User: The target is a TetR family transcriptional regulator from Actinomycetes, possibly one domain of it: MTATPPRRHDPDRRDRLVDVTVDVIAEHGLAGLTARRIATAADVPLGSVTYHFAGLDDLVRAAFTRHAERMAEVFRAHFAGVTDRASMLDAATDFVLQGHGASNREWAIAYELYLAAMRDPALRQITEAWMRSSRDTLQRVLEPELARALDGVMEGLTMHATLTTAPPTREETRTVLARVLDVQP

The starting nanobody, numbered sequentially, is: QVQLQESGGGLVQPGGSLTLSCAASGYTFSGYVMGWFRQAPGKENEGVAAIVISDGEATYADSVKGRFTISRDNAKDTVYLRMNSLKPEDTAIYYCASHNDEEPVVNPTIYWGQGTQVTVSS

Backbone model:
């Protein structure tokens, strides 16, 4: 006999709502994040989303935290095999190029967080933790000042590429990063 | 000016009943979710029940299921909470609140009433 999963006994309902909230932000932006869209995406009654009116800000904060942690893990994994400046150049170039593309969902969610964090100090804790994580990852190989410089340039190049109709070539990207790392392109 | 006004609180014995009302004014009532929240002394605010104004779908906290019923009268822009089988632990200030379910949840506009006291004691 197989029990049908009961809807009212989901002990991880908040955890599921957090994941759904990330998905709604990805599709509709923060400006389109409504209780109705969350309820539809989670397949739950609308009243169960609005049940805790005072908790909606916490849900948004949890969603951004989860997304930032996921991006931090992707970043760490991407750079895990880097051992010197030459392999750093290859990894950094590949990382920036992954951010190109008209529908880079992960970066779109991150930019929603950046704009929100400019106005909400509680969200700045999330962005500060992310910046510490990325710099720590690069500092396994690089001095702190160079890690900070490379981190900033990689993010700037990624952002520009998502905002242009004519993104730079791989070779153009690699040349900029090689200058930051003081290595041969 | 948007206002919510609660009424119907009072003193009642355990096992008794009360009906709270929340009258809304200053906006069109449709398109909103209305809810009841309560705060007991020294405790955090908790959600009790919610109703979707457009279709009447109701949701309840586990602690009140089967005892409380939320309902609406859209002609009067009023939401009701019928509370049966009241227990001393139901003693609290009860607040109604409303939120437009098509408004973004970031920095949302939530309208709150002033609260009405419910006391359940022998």
């Amino acid at each position: 006999m197989t029990a049908t999963p009961p809807r009212r006994h989901d002990p991880d309902r908040r955890d599921r709502l957090v994941d759904v909230t990330v998905d709604v932000i990805a599709e509709h932006g923060l400006a389109g994040l409504t209780a109705r869209r969350i309820a539809t995406a989670a397949d739950v009654p609308l009243g169960s989303v609005t049940y805790h009116f005072a908790g909606l800000d916490d849900l948004v904060r949890a969603a951004f935290t989860r997304h930032a942690e996921r991006m931090a893990e992707v970043f760490r994994a991407h750079f895990a095999g880097v051992t010197d400046r030459a392999s750093m150049l290859d990894a950094a170039t590949d990382f920036v190029l992954q951010g190109h593309g008209a529908s880079n969902r992960e970066w779109a969610i991150a930019y929603e967080l950046y704009l929100a964090a400019m106005r909400d100090p509680a969200l700045r804790q999330i962005t500060e933790a992310w910046m510490r994580s990325s710099r720590d990852t690069l500092q396994r190989v690089l001095e702190p000042e160079l890690a900070r410089a490379l981190d900033g340039v990689m993010e700037g190049l990624t952002m520009h590429a998502t905002l242009t109709t004519a993104p730079p070539t791989r070779e153009e990207t690699r040349t900029v990063l090689a200058r930051v790392l003081d290595v041969q392109p | 000016q948007v206002q919510l006004q609660e009424s119907g609180g009072g003193l009642v014995q355990p096992g008794g009943s009360l009906t709270l009302s929340c009258a809304a004014s200053g906006y069109t009532f449709s398109g909103y979710v209305m809810g009841w929240f309560r705060q007991a002394p020294g405790k955090e605010n908790e959600g009790v029940a919610a109703i979707v104004i457009s279709d009447g779908e109701a949701t309840y906290a586990d602690s009140v299921k089967g005892r409380f019923t939320i309902s609406r009268d859209n002609a009067k822009d009023t939401v009701y909470l019928r509370m049966n089988s009241l227990k001393p632990e139901d003693t609290a200030i009860y607040y109604c609140a409303s939120h437009n379910d098509e408004e973004p949840v970031v920095n949302p506009t939530i309208y709150w009433g002033q609260g009405t006291q419910v006391t359940v004691s022998s």

Reply: All structures and binding changes here come from a model's predictions for each variant, not from measurements.

User: What happens if the binder's valine 52 goes to tyrosine and alanine 97 to leucine?

Reply: Predicted affinity falls, and the starting sequence remains the parent. Val52 in CDR2 normally rests against the target's Leu46, and Ala97 in CDR3 against its Phe53. Neither larger side chain can be placed reliably, so crowding at either site is only a guess.

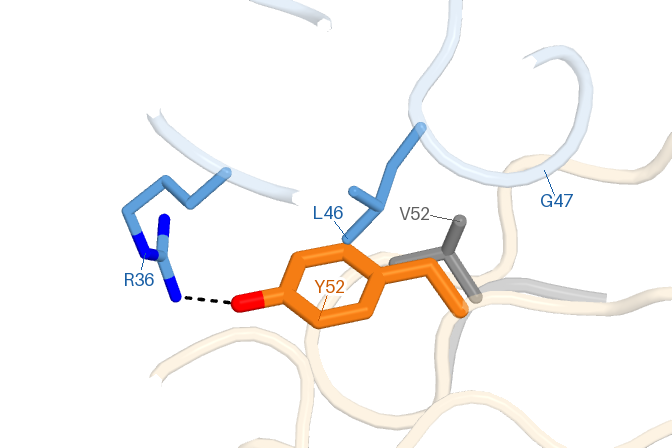
Valine 52 to tyrosine near target Arg36, Leu46 and Gly47, with the old side chain gray, the new one orange and the target blue. Dashes in these pictures mark polar contacts in a single prediction; the text goes by what most predictions agree on, which may be fewer bonds.

User: What about aspartate 101 to serine with valine 106 to isoleucine, both in CDR3?

Reply: The pair is predicted to be beneficial and becomes the parent sequence. Ser101 gives up a salt bridge to the target's Arg36 but keeps the backbone hydrogen bond to it and the contact with Leu46. The binder's Glu102 now also packs against Arg36. Ile106 retains target Leu30 and loses Val60. These contacts don't clearly explain the gain, though the charge at 101 seems dispensable.

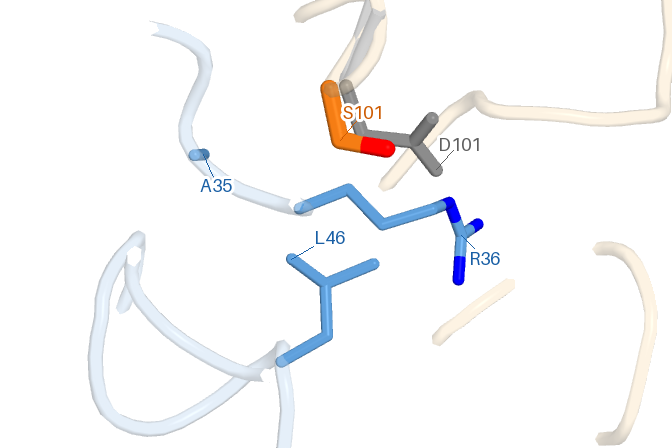
Aspartate 101 to serine beside target Ala35, Arg36 and Leu46.

User: And valine 52 to tryptophan with serine 101 to isoleucine?

Reply: This design is predicted to be deleterious, so it is dropped. Trp52 still meets the target's Leu46, while Ile101 keeps serine's contacts and adds packing against Arg36. No lost contact accounts for the decline. Both designs with an aromatic at 52 fare worse, hinting at limited room, but each carries a second replacement.

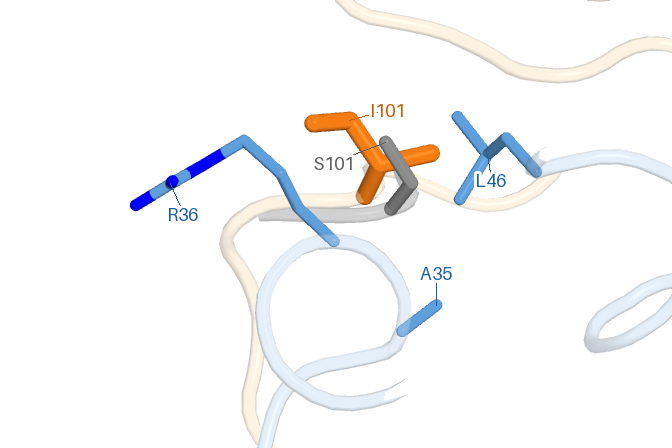
Serine 101 to isoleucine beside target Ala35, Arg36 and Leu46.

User: How does serine 101 to proline do alone?

Reply: Predicted affinity rises, and Pro101 joins the parent sequence. Its backbone hydrogen-bonds to the target's Ala35 as well as Arg36, and it still touches Leu46, although the binder's Val105 loses contact with Ala35. Proline restricts backbone motion, which may hold the loop in a shape suited to these bonds.

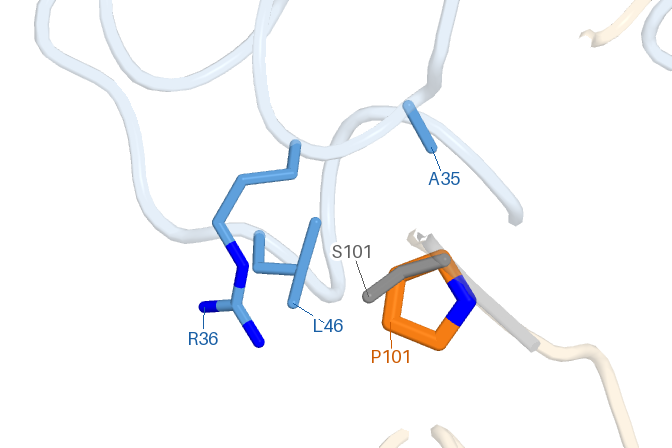
Serine 101 to proline beside target Ala35, Arg36 and Leu46.

User: What of valine 33 to isoleucine in CDR1, with valine 105 to tyrosine in CDR3?

Reply: Predicted affinity falls sharply, and the parent sequence stands. Ile33 keeps the target's Leu46 and adds Thr50. Tyr105 retains its backbone bond to Leu33 and its packing on Leu33 and Leu56, but loses Thr34. The binder's Thr59 also leaves target Ser48. A large, polar-tipped ring may fit poorly in the mostly nonpolar site around 105, though Ile33 could share the blame.

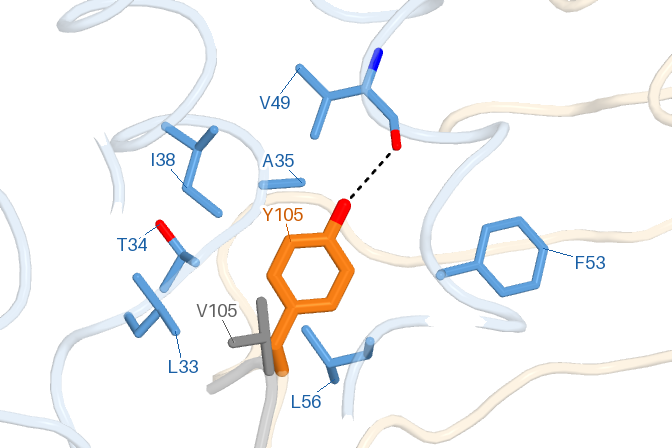
Valine 105 to tyrosine among target Leu33, Thr34, Phe53 and Leu56.

User: Suppose CDR3 takes glutamate 102 to aspartate and proline 108 to leucine?

Reply: Together they are predicted to be beneficial, and both carry forward. The shorter Asp102 preserves the salt bridge and packing with the target's Arg36. Leu108 grazes target Leu56, where proline had no lasting contact. Elsewhere, the binder's Val33 gains Thr50, and its Thr59 trades Ser48 for Pro45. The loop may sit better, but neither replacement can be credited alone.

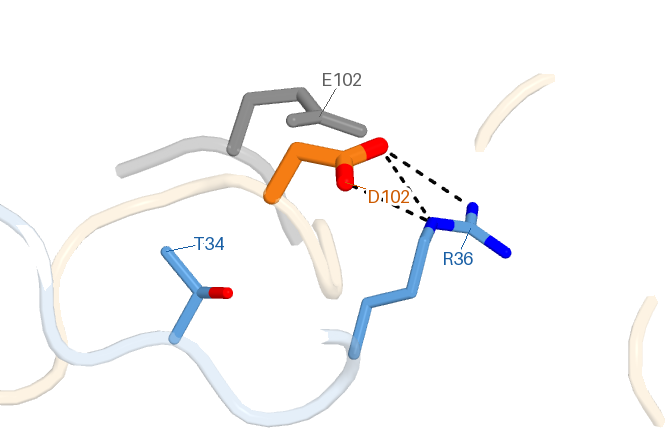
Glutamate 102 to aspartate near target Thr34 and Arg36.

User: What does histidine 99 to valine do in CDR3?

Reply: It is predicted to be neutral and is not kept. Valine packs against the target's Thr50 and Phe53 as histidine does, but cannot make the side-chain hydrogen bond to Thr50. The binder's Glu57 also loses target Pro45. That hydrogen bond appears to contribute little.

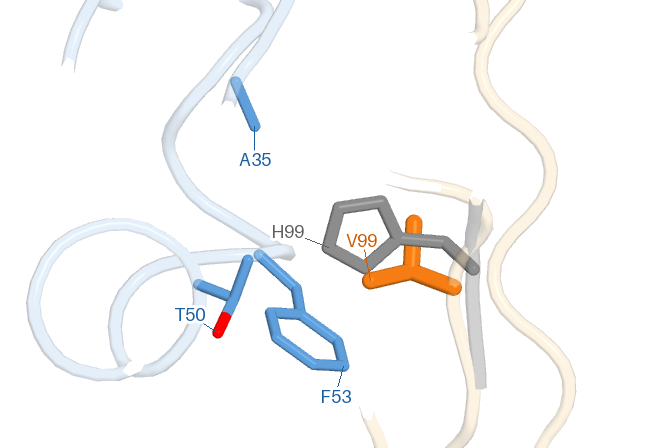
Histidine 99 to valine near target Ala35, Thr50 and Phe53.

User: And next door, serine 98 to isoleucine?

Reply: Predicted affinity holds level, leaving the parent sequence in place. Serine only brushes the target's Phe53, and isoleucine makes no consistent contact, so the extra hydrophobic bulk apparently finds nothing to bury against.

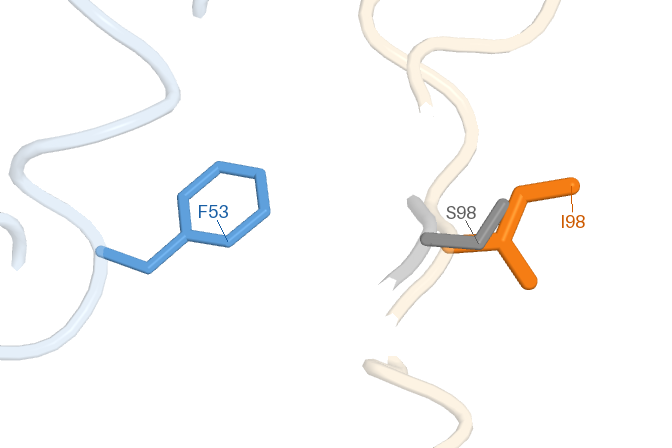
Serine 98 to isoleucine near target Phe53.

User: How about isoleucine 110 to valine, late in CDR3?

Reply: The prediction is neutral, and Ile110 stays. One carbon shorter, valine no longer reaches the target's Phe53. The binder's Phe37, Ala97 and His99 also cover that ring in the parent sequence, which may make this contact expendable.

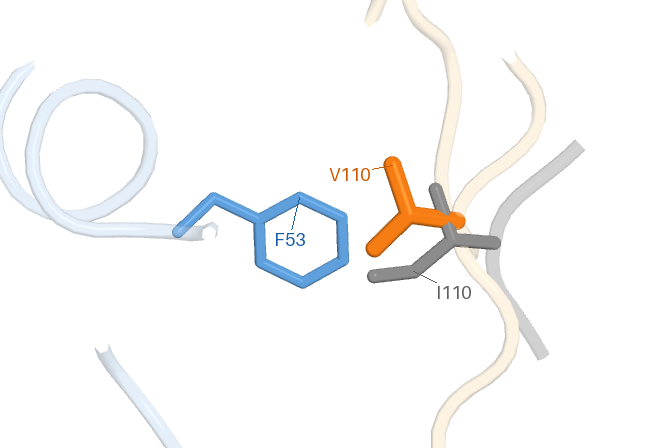
Isoleucine 110 to valine near target Phe53.

User: What if valine 105 goes to isoleucine and isoleucine 110 to threonine?

Reply: Predicted affinity is essentially unchanged, so neither is adopted. Ile105 keeps valine's contacts with the target's Leu33, Thr34 and Leu56 and extends to Val60. Thr110 loses Phe53, while the binder's His99 gains target Leu56. The effects could cancel, or each could be negligible.

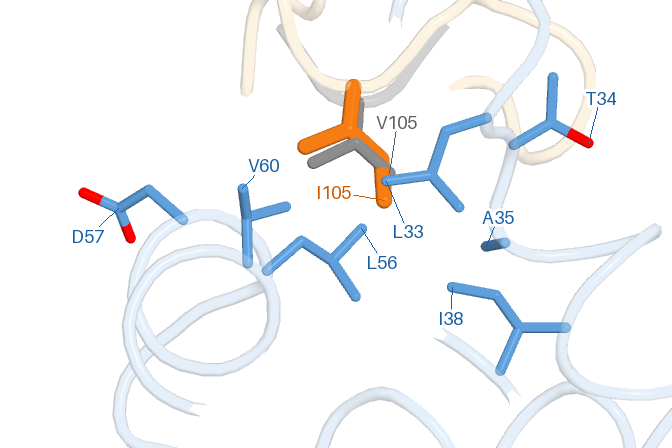
Valine 105 to isoleucine among target Leu33, Thr34, Leu56 and Val60.

User: And valine 105 to isoleucine with threonine 109 to isoleucine?

Reply: This design is predicted to be neutral too, and is set aside. Ile105 again reaches the target's Val60, while CDR3 position 109 stays clear of the target with either side chain. With Ile110 intact, this suggests that touching Val60 adds little.

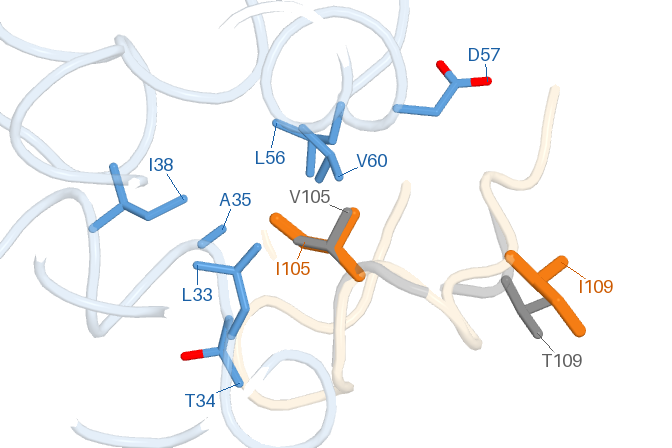
Valine 105 to isoleucine and threonine 109 to isoleucine, with target Leu33, Thr34, Leu56 and Val60.

User: What comes of proline 101 to asparagine with isoleucine 110 to glutamine?

Reply: Predicted affinity falls, and the parent sequence is retained. Asn101 keeps both backbone bonds and the target's Leu46, but packs on Ala35 instead of Arg36. Gln110 leaves Phe53 and only skims Ala54. The binder's Val33 also loses Leu46, and its His99 the bond to Thr50. Two polar amides may suit these packing sites poorly, but their effects can't be separated.

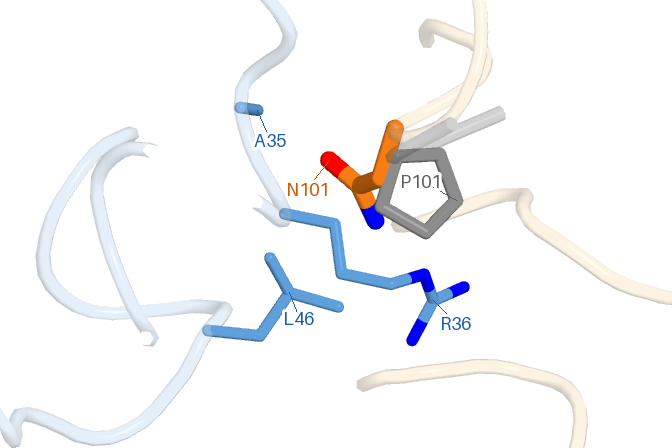
Proline 101 to asparagine beside target Ala35, Arg36 and Leu46.

User: How does histidine 99 to phenylalanine fare with valine 105 to isoleucine?

Reply: The predicted effect is neutral, so nothing carries forward. Phe99 packs against the target's Ala35 and Thr50, giving up Phe53 and the hydrogen bond, and Ile105 adds Val60 as before. Position 99 seems able to swap partners at little cost.

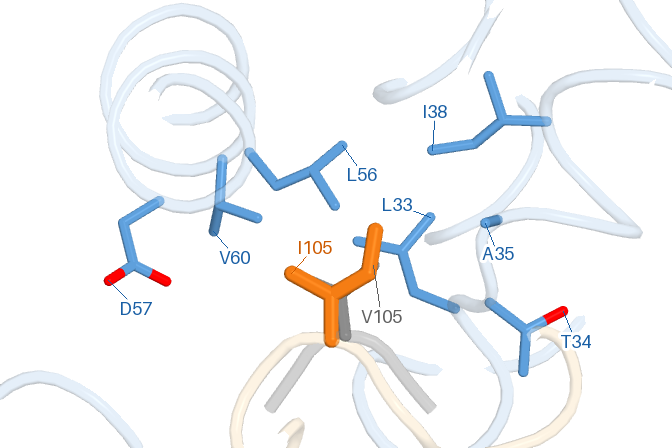
Valine 105 to isoleucine among target Leu33, Thr34, Leu56 and Val60.

User: What about aspartate 102 to alanine with proline 104 to asparagine, in CDR3?

Reply: The combination is predicted to be deleterious and is discarded. Ala102 loses the salt bridge and packing with the target's Arg36, keeping just a faint touch on Thr34. Asn104 retains proline's contact with Ala31 and adds hydrogen bonds to the backbone of Leu30 and Ala31. The binder's Thr59 shifts from target Pro45 to Ser48. Losing the charge pair or proline's rigidity may outweigh the new bonds.

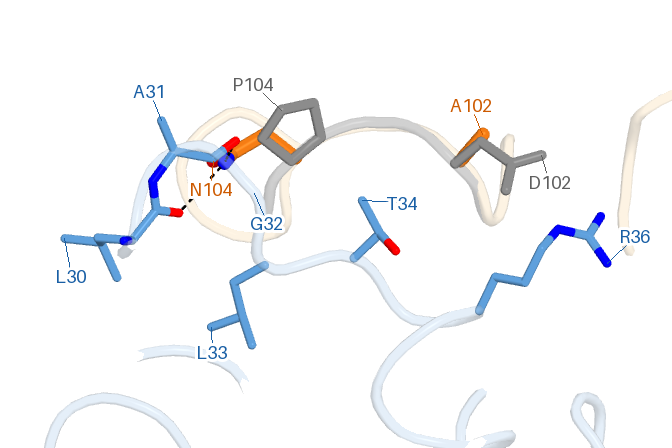
Proline 104 to asparagine and aspartate 102 to alanine near target Leu30, Ala31, Thr34 and Arg36.

User: And proline 101 to valine with isoleucine 106 to valine?

Reply: Predicted affinity stays about level, and the parent sequence holds. Val101 reproduces proline's backbone bonds and its packing on the target's Arg36 and Leu46, and Val106 still meets Leu30. The binder's Val33 loses Leu46, and its Thr59 moves from Pro45 to Ser48. Another compact nonpolar residue can apparently serve at 101, at least alongside Val106.

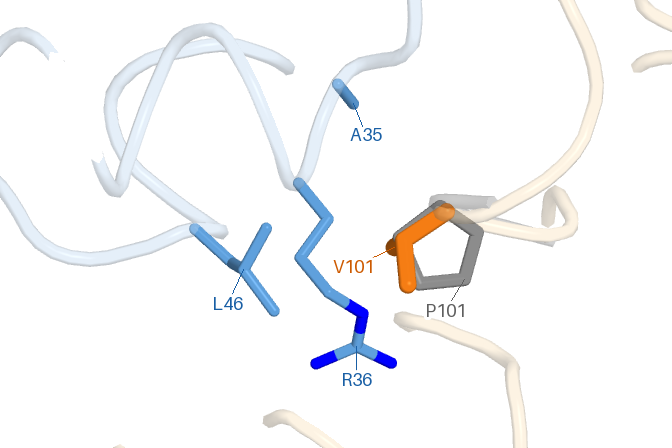
Proline 101 to valine beside target Ala35, Arg36 and Leu46.

User: What about methionine 34 to threonine in CDR1, with histidine 99 to tyrosine?

Reply: They are predicted to be neutral and are not kept. The binder's position 34 has no stable target contact either way. Tyr99 preserves histidine's hydrogen bond to target Thr50 and its packing on Thr50 and Phe53, and adds Ala35. The binder's Phe37 also gains Thr50. The added contacts bring no evident benefit.

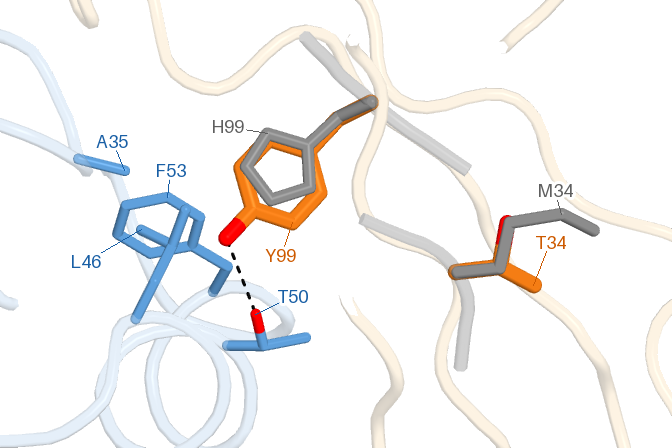
Histidine 99 to tyrosine and methionine 34 to threonine, with target Ala35, Leu46, Thr50 and Phe53.

User: Which design comes out best overall?

Reply: The sixth, carrying Pro101, Asp102, Ile106 and Leu108. Its predicted binding is far better than the start's, with moderate confidence in the modelled interface: QVQLQESGGGLVQPGGSLTLSCAASGYTFSGYVMGWFRQAPGKENEGVAAIVISDGEATYADSVKGRFTISRDNAKDTVYLRMNSLKPEDTAIYYCASHNPDEPVINLTIYWGQGTQVTVSS

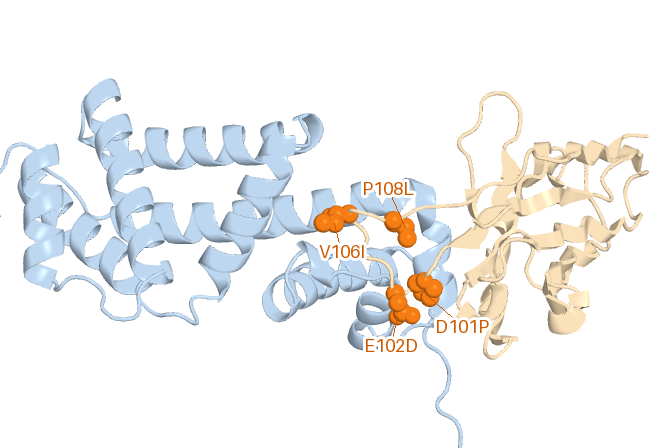
The final complex, with the target pale blue, the binder pale orange and the changed side chains as orange spheres.

User: So what does this target want from a binder?

Reply: The predictions favor a CDR3 whose backbone pairs with the target's: position 101 with Ala35 and Arg36, and 105 with Leu33. They favor proline at 101, with valine apparently tolerated, and an acid at 102 facing Arg36. Valine or isoleucine suits both 105, against Leu33 and Leu56, and 106, against Leu30.

Around that loop, the binder's Val33 and Val52 cover target Leu46, its residues 59 to 61 bond to Tyr51 through the backbone, and its Phe37 and Ala97 meet Phe53. Binder positions 98, 99, 109 and 110 accept some variation without predicted gain.

The predictions lean against aromatics at 52 or 105, polar amides at 101 and 110 together, and removing the acid at 102 along with Pro104. Each warning rests on paired replacements, so none convicts a single residue.